# Changing a nanobody against a Methanosarcinales toxin

Our target was the cytotoxic translational repressor of a toxin-antitoxin stability system from Methanosarcinales.

Target sequence: MSYDVLIERNAIREIKKFPKHDIQRIKETLKKLPDFPTGLDVKKLAGTRNIYRVRAGDYRILVELEINTLKVFSVIHRKQAYK

Starting nanobody, numbered sequentially along the chain: QVQLVESGGGSVQAGGSLRLSCAASGSTSSLRVMGWFRQAPGKEREGVAALWTDVGGTYYADSVKGRFTVSLDNAKNTVYLQMNSLKPEDTALYYCAAIDEDDSFGPEPEDYDYWGQGTQVTVSA

Every structure and outcome here was computed, and none was measured.

## Trial 1: Gly106Pro

We began in the binder's CDR3, where Gly106 only grazed the target's Ile12 and Lys16. With the starting design as the baseline, Gly106Pro sharply lowered predicted affinity. Proline settled against target Lys16, but binder Trp52 lost target Ile7. The loop may have needed glycine's flexibility or small size.

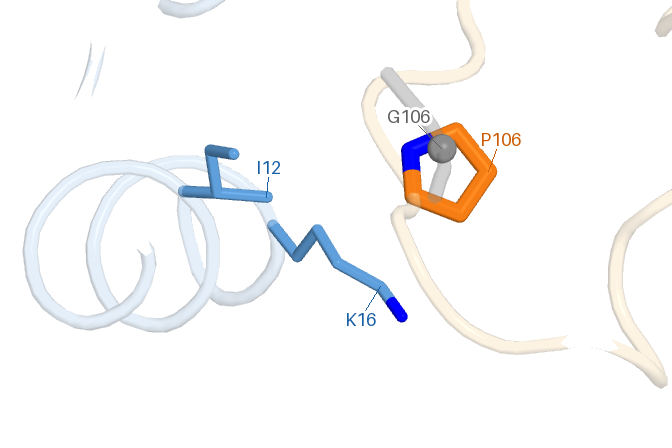
Gly106Pro beside target Ile12 and Lys16, with the old side chain gray, the new one orange and target residues blue. Only one of the repeated predictions is pictured each time, with dashes for its possible hydrogen bonds; the description keeps to bonds found in a majority of the models.

## Trial 2: Asp54Glu

Over in CDR2, Asp54 formed a salt bridge with target Lys27. Asp54Glu presumably made the binder inferior to the running best in predicted binding. Glutamate kept the charge but paired with target Lys31 instead, so the shorter acid apparently reached the more useful partner.

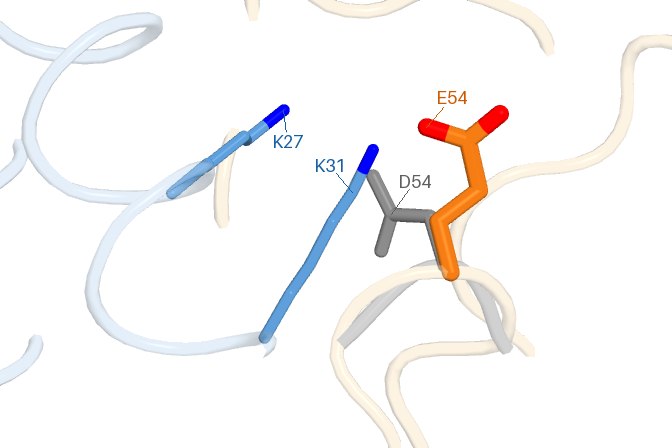
Asp54Glu with target Lys27 and Lys31.

## Trial 3: Asp54Leu + Gly57Arg + Gly106Thr + Pro107Asp

Here both loops changed. Asp54 had bridged to target Lys27, Gly57 had brushed target Val5 and Ile7, and Gly106 and Pro107 had sat by target Ile12. This variant was predicted to engage the target far less strongly than the running best did. No dependable complex emerged. Removing a salt bridge while putting charges beside hydrophobic residues could explain that, though we could not single out one change.

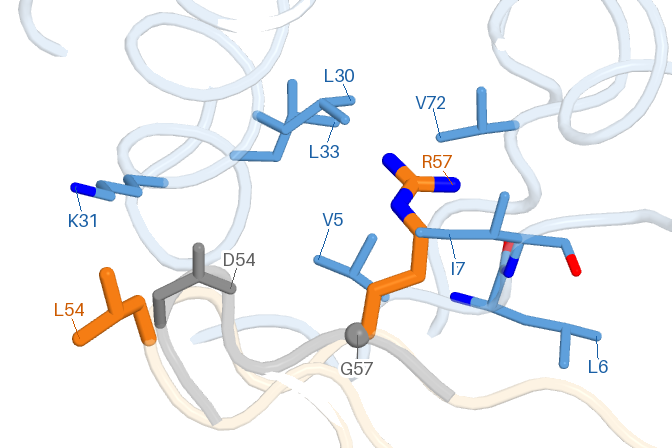
Gly57Arg and Asp54Leu laid onto the earlier pose, near target Val5, Ile7, Leu30 and Lys31.

## Trial 4: Val33Ile + Gly57Ala

Val33, in CDR1, had no lasting contact with the target, and Gly57 just skimmed the target's strand at Val5 and Ile7. Computationally, the binder carrying Val33Ile + Gly57Ala bound comparably to the running best. Alanine's methyl group rested on both strand residues, while Ile33 made no consistent contact. The added packing was perhaps too small to matter, and the starting design stayed in place.

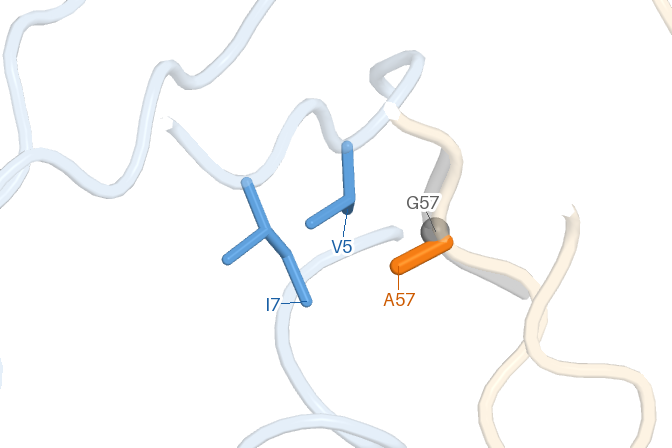
Gly57Ala with target Val5 and Ile7.

## Trial 5: Trp52Ile + Asp54Tyr + Val55Gln + Tyr59Ser

All four sat in CDR2. On the target, Trp52 covered Ile7 and Ile12, Asp54 paired with Lys27, Val55 met Lys27 and Leu30, and Tyr59 lay over Arg9 and Ile12, hydrogen-bonding to the arginine. Against the running best, these changes lowered predicted affinity drastically. The binder could not be placed reliably, probably because so much packing and a salt bridge went at once.

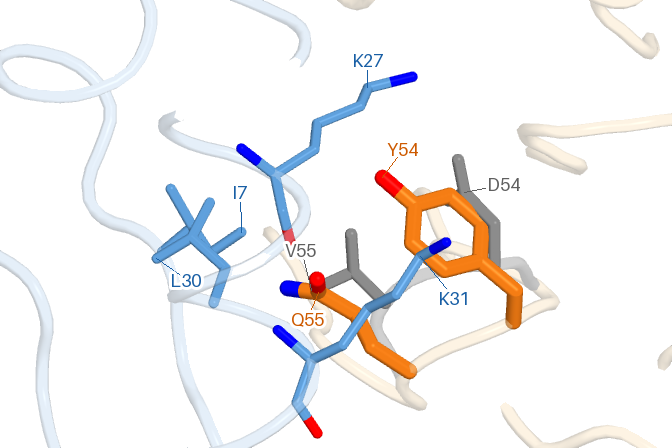
Val55Gln and Asp54Tyr laid onto the earlier pose, near target Ile7, Lys27, Leu30 and Lys31.

## Trial 6: Leu31Ile + Trp52Phe + Gly57Ala + Asp103Gly

Leu31, in CDR1, had no regular partner. Trp52 leaned on target Ile7 and Ile12, Gly57 grazed the target's strand, and Asp103 in CDR3 bridged to target Lys20. In predicted binding, this set made the binder superior to the running best, and we carried all four changes forward.

Phe52 kept target Ile12, Ala57 met target Val5 and Ile7, and binder Val55 gained target Lys31. Ile31 and Gly103 had no lasting contacts, so the Asp103 bridge was dispensable in this combination. CDR2 may have fitted more snugly, but no one change could take the credit.

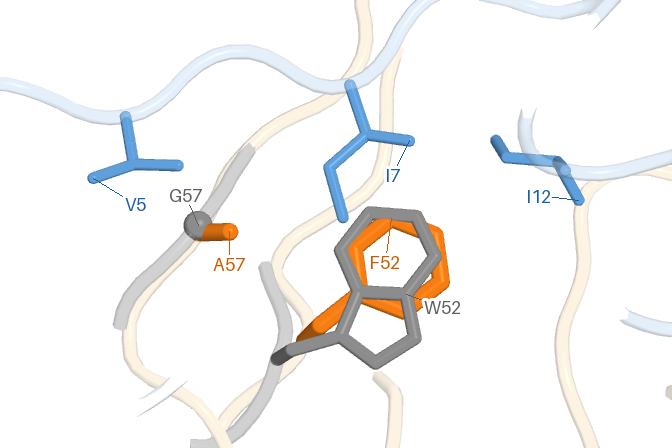
Trp52Phe and Gly57Ala with target Val5, Ile7 and Ile12.

## Trial 7: Phe105His + Pro107Tyr

Back in CDR3, Phe105 nestled among target Ile12, Ile15 and Lys27, and Pro107 touched target Ile12. The Phe105His + Pro107Tyr variant engaged the target much less strongly than the running best in the prediction. Its position became uncertain. Histidine was likely too polar for that site, and tyrosine may have crowded the loop.

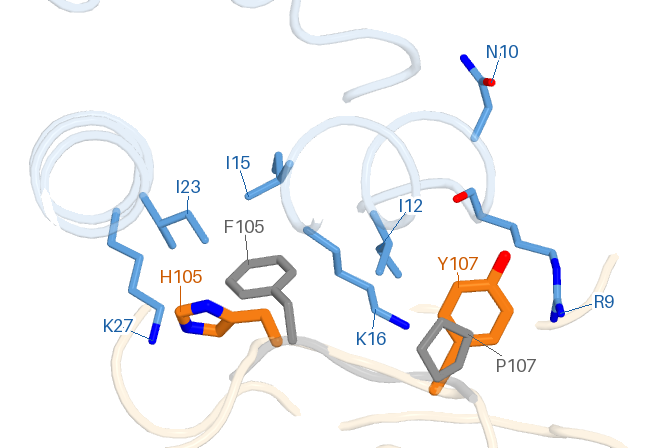
Phe105His and Pro107Tyr laid onto the earlier pose, near target Arg9, Ile12, Ile15, Lys16 and Lys27.

## Trial 8: Asp111Ser

Further along CDR3, Asp111 made a salt bridge with target Lys16. Computationally, the binder carrying Asp111Ser bound very unfavorably compared with the running best. No trustworthy arrangement remained. Serine cannot supply the negative charge, and since this change came alone, that bridge looked like an anchor.

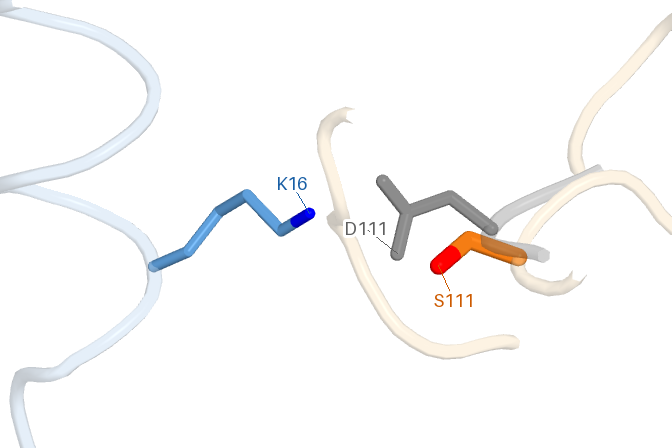
Asp111Ser laid onto the earlier pose, beside target Lys16.

## Trial 9: Phe52Val

Now we returned to Phe52, whose ring rested on target Ile12. With the running best as the baseline, Phe52Val greatly lowered predicted affinity. The complex lost any well-defined orientation. Valine is hydrophobic too, but was probably too short to fill the ring's space.

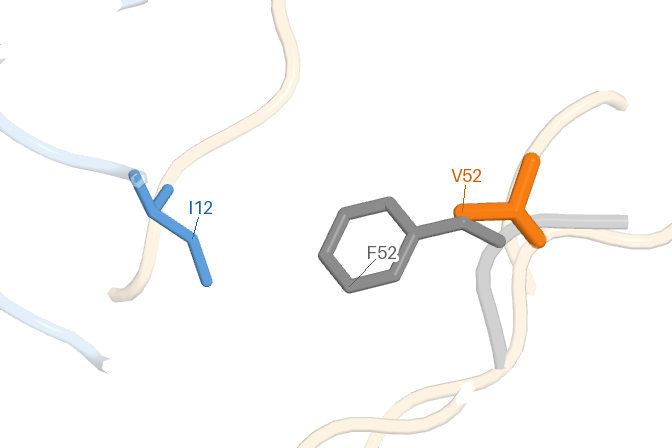
Phe52Val laid onto the earlier pose, beside target Ile12.

## Trial 10: Phe52Leu + Gly56Met

Phe52, against target Ile12, changed again, along with Gly56, which only brushed target Val5. This pair presumably left the binder inferior to the running best in modelled binding. Leu52 held no lasting contact, Met56 still only brushed target Val5, and binder Ala57 lost target Ile7. Binder Ser104 gained a backbone hydrogen bond to target Lys27 and binder Phe105 reached target Ile23, but these apparently could not offset the looser CDR2.

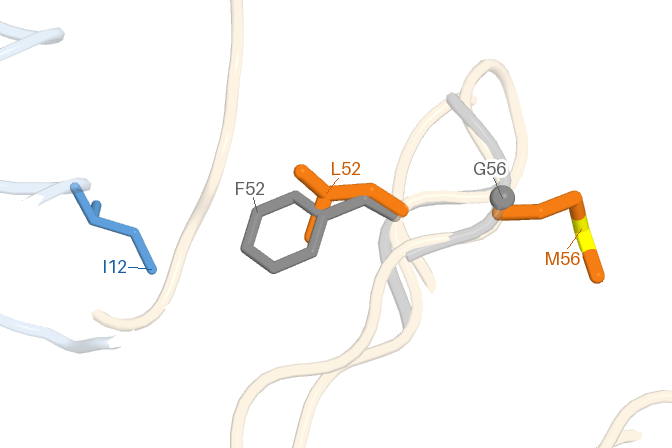
Phe52Leu and Gly56Met with target Ile12.

## Trial 11: Ser104Arg + Phe105Tyr + Gly106Ser + Glu108Asp

In this stretch of CDR3, Ser104 had no regular partner. Phe105 touched target Ile12, Ile15 and Lys27, Gly106 skimmed target Ile12 and Lys16, and Glu108 bridged to target Arg9. The variant was predicted to engage the target far less strongly than the running best did, and it found no reliable placement. An arginine facing a lysine-rich surface, a hydroxyl in a hydrophobic site, a stiffer backbone or a shortened acid could each have contributed.

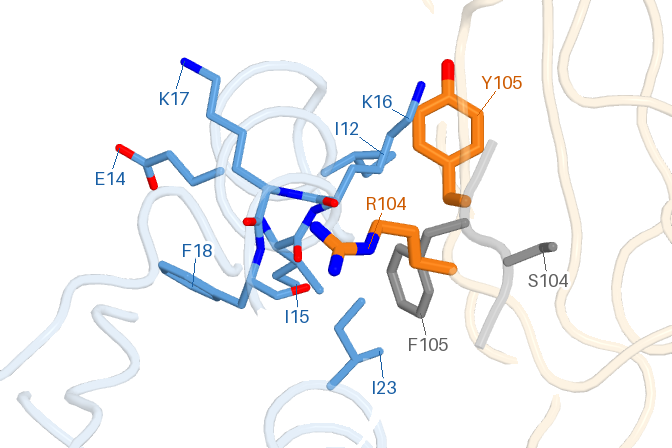
Phe105Tyr and Ser104Arg laid onto the earlier pose, near target Ile12, Ile15, Lys16 and Ile23.

## Trial 12: Pro107Val

This time Pro107, which lay against target Ile12, changed alone. Computationally, the binder carrying Pro107Val bound favorably compared with the running best, and replaced it. Valine kept the same contact, while binder Phe105 traded target Ile12 for Ile23 and Leu30. Releasing proline's backbone constraint plausibly let that ring settle differently between the target's helices.

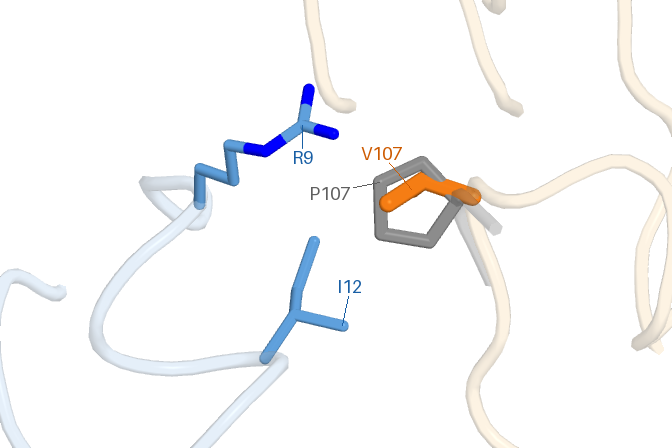
Pro107Val with target Arg9 and Ile12.

## Trial 13: Tyr59Ile + Ser104Asn

Tyr59 covered target Arg9 and Ile12 and hydrogen-bonded to the arginine, while Ser104 grazed target Lys27. Relative to the running best, Tyr59Ile + Ser104Asn lowered predicted affinity. Ile59 touched only target Arg9, and Asn104 had no lasting partner. Although binder Phe105 regained target Ile12, losing tyrosine's broad ring was the likely cost.

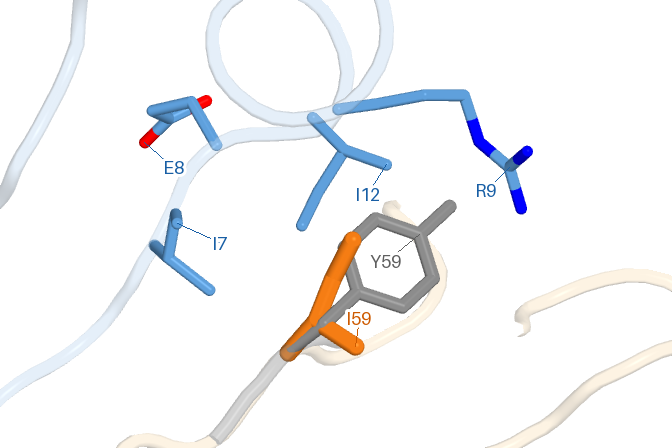
Tyr59Ile with target Ile7, Glu8, Arg9 and Ile12.

## Trial 14: Phe52Tyr + Asp102Glu

By now Phe52 touched both Ile7 and Ile12 of the target, and Asp102 in CDR3 just brushed target Lys20. In predicted binding, Phe52Tyr + Asp102Glu made the binder inferior to the running best. Tyr52 kept only target Ile12, and Glu102 grazed target Gln24. Binder Ser104 gained a backbone hydrogen bond to target Lys27, and binder Glu108 a bridge to target Arg13. The hydroxyl may have suited its hydrophobic surroundings poorly, but the two changes were not separated.

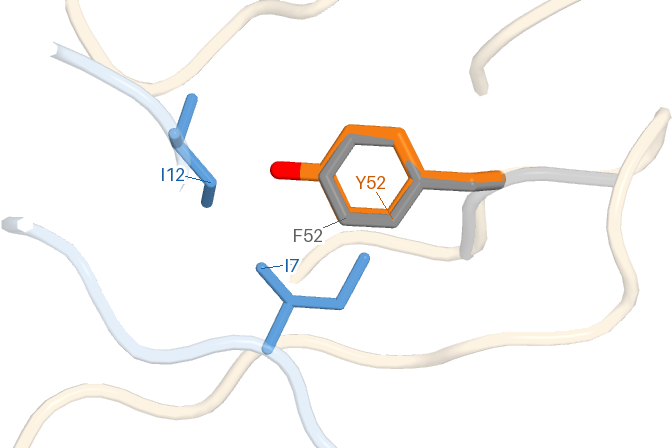
Phe52Tyr with target Ile7 and Ile12.

## Trial 15: Ala57Trp

Ala57 offered one methyl group to target Val5 and Ile7. The Ala57Trp variant was predicted to engage the target about as strongly as the running best did, and was not kept. Tryptophan added target Leu30, Leu33 and Val72, with a hydrogen bond to the Leu30 backbone, and a couple of contacts appeared elsewhere. Yet binder Phe52 lost target Ile12, and binder Phe105 lost target Ile23 and Lys27. Gains and losses seemed to cancel.

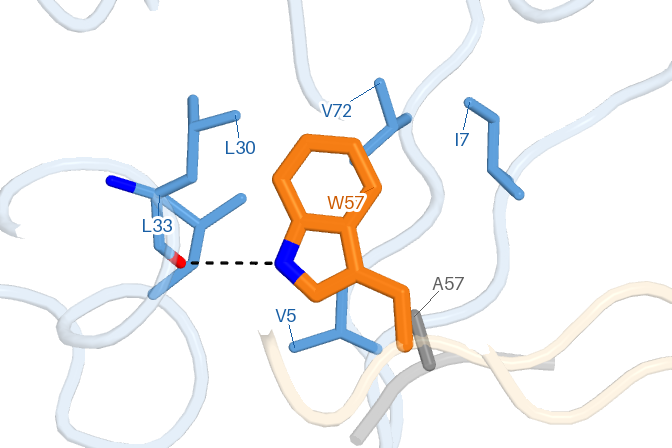
Ala57Trp with target Val5, Ile7, Leu30, Leu33 and Val72.

## Trial 16: Phe52Asn

Once more we came to Phe52, lying across target Ile7 and Ile12. Computationally, the binder carrying Phe52Asn bound far less favorably than the running best. No convincing complex formed. A small polar amide presumably could not cover two isoleucines as an aromatic ring did.

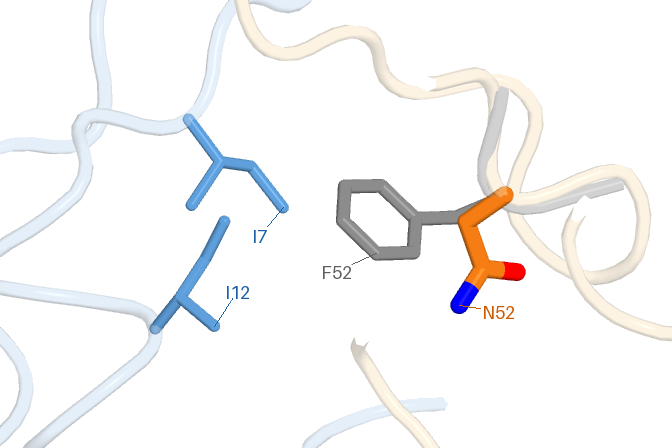
Phe52Asn laid onto the earlier pose, beside target Ile7 and Ile12.

## Trial 17: Tyr59Ile

Here Tyr59, the partner of target Arg9 and Ile12, changed by itself. With the running best as the baseline, Tyr59Ile steeply lowered predicted affinity. Isoleucine touched target Ile7 and Arg9 but gave up Ile12 and the hydrogen bond, and the binder's framework Lys65 lost its bridge to target Glu8. Small gains elsewhere did not compensate, again suggesting that the ring mattered. The contacts did not clearly explain why the drop was milder alongside Ser104Asn.

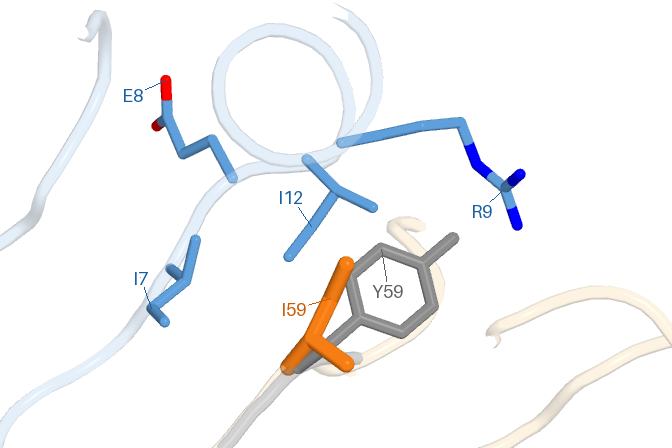
Tyr59Ile beside target Ile7, Glu8, Arg9 and Ile12.

## Trial 18: Val33Ile + Asp113Gly

Neither Val33 in CDR1 nor Asp113 in CDR3 touched the target consistently. In modelled binding, Val33Ile + Asp113Gly made the binder superior to the running best, and both were carried forward.

The new residues had no lasting contacts either, so the effect was probably indirect, through the seating of CDR3. Binder Ser104 gained a backbone hydrogen bond to target Lys27, Phe105 regained target Ile12, and Asp111 pressed against target Lys16. Binder Tyr59 lost its hydrogen bond to target Arg9, suggesting that its ring counted for more than its hydroxyl.

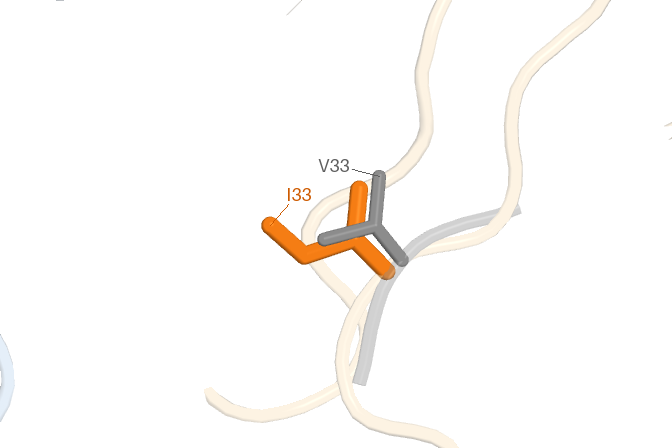
Val33Ile, with no target residue close enough to be drawn.

## Trial 19: Phe105Gly + Val107Tyr

Phe105 now touched target Ile7, Ile12, Ile15, Ile23, Lys27 and Leu30, and Val107 rested on target Ile12. This variant was predicted to engage the target much less strongly than the running best did. Gly105 only skimmed target Ile12 and Lys16, while Tyr107 lay against target Arg9 and hydrogen-bonded to it. The binder also lost Ser104's hydrogen bond, Glu108's salt bridge and Asp111's packing. Emptying the hydrophobic site most likely unseated the loop.

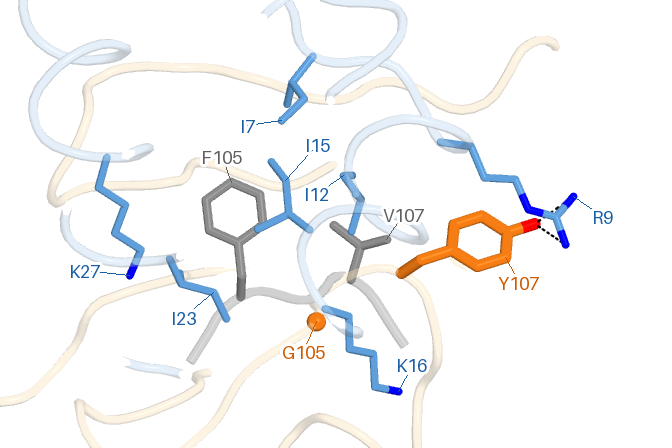
Phe105Gly and Val107Tyr near target Ile7, Arg9, Ile12, Ile15, Ile23 and Lys27.

## The overall best and what the target wanted

The overall best came from trial 18 and carried Leu31Ile + Val33Ile + Trp52Phe + Gly57Ala + Asp103Gly + Pro107Val + Asp113Gly. Its interface was modelled with confidence, and its predicted binding was far better than at the start.

Final sequence: QVQLVESGGGSVQAGGSLRLSCAASGSTSSIRIMGWFRQAPGKEREGVAALFTDVGATYYADSVKGRFTVSLDNAKNTVYLQMNSLKPEDTALYYCAAIDEDGSFGVEPEDYGYWGQGTQVTVSA

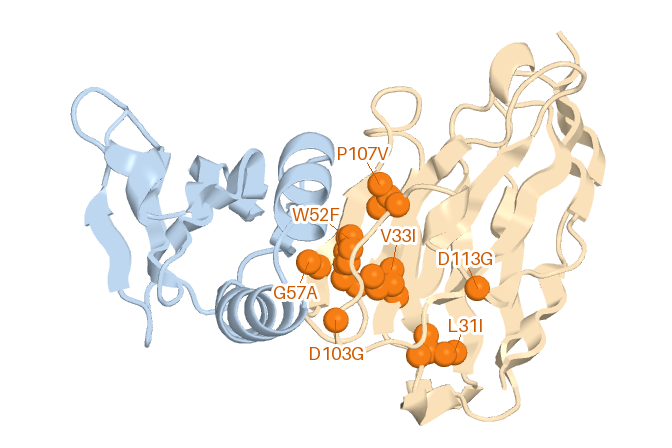
The whole final complex, with the target pale blue, the binder pale orange and side chains that differ from the start as orange spheres.

So what did the predictions favor? First came hydrophobic cover around target Ile7 and Ile12. That meant phenylalanines at binder positions 52 and 105, tyrosine at 59, and valine at 107 next to a glycine at 106. Binder Ala57 and the backbone of Thr58 lay along the target's strand, and Val55 met the helix bearing target Leu30.

Second, they favored acids facing the target's basic residues, above all binder Asp111 at target Lys16 and the short Asp54 at target Lys27. Binder Glu108 and Glu101 also paired with target Arg9 and Lys20, and binder Lys65 with target Glu8, though none of those three was changed alone.

The predictions argued against small or polar replacements for the key rings, proline at 106, lengthening Asp54 and neutralizing Asp111. Nor did they reward extra bulk at 57, where new contacts came at the expense of the two phenylalanines.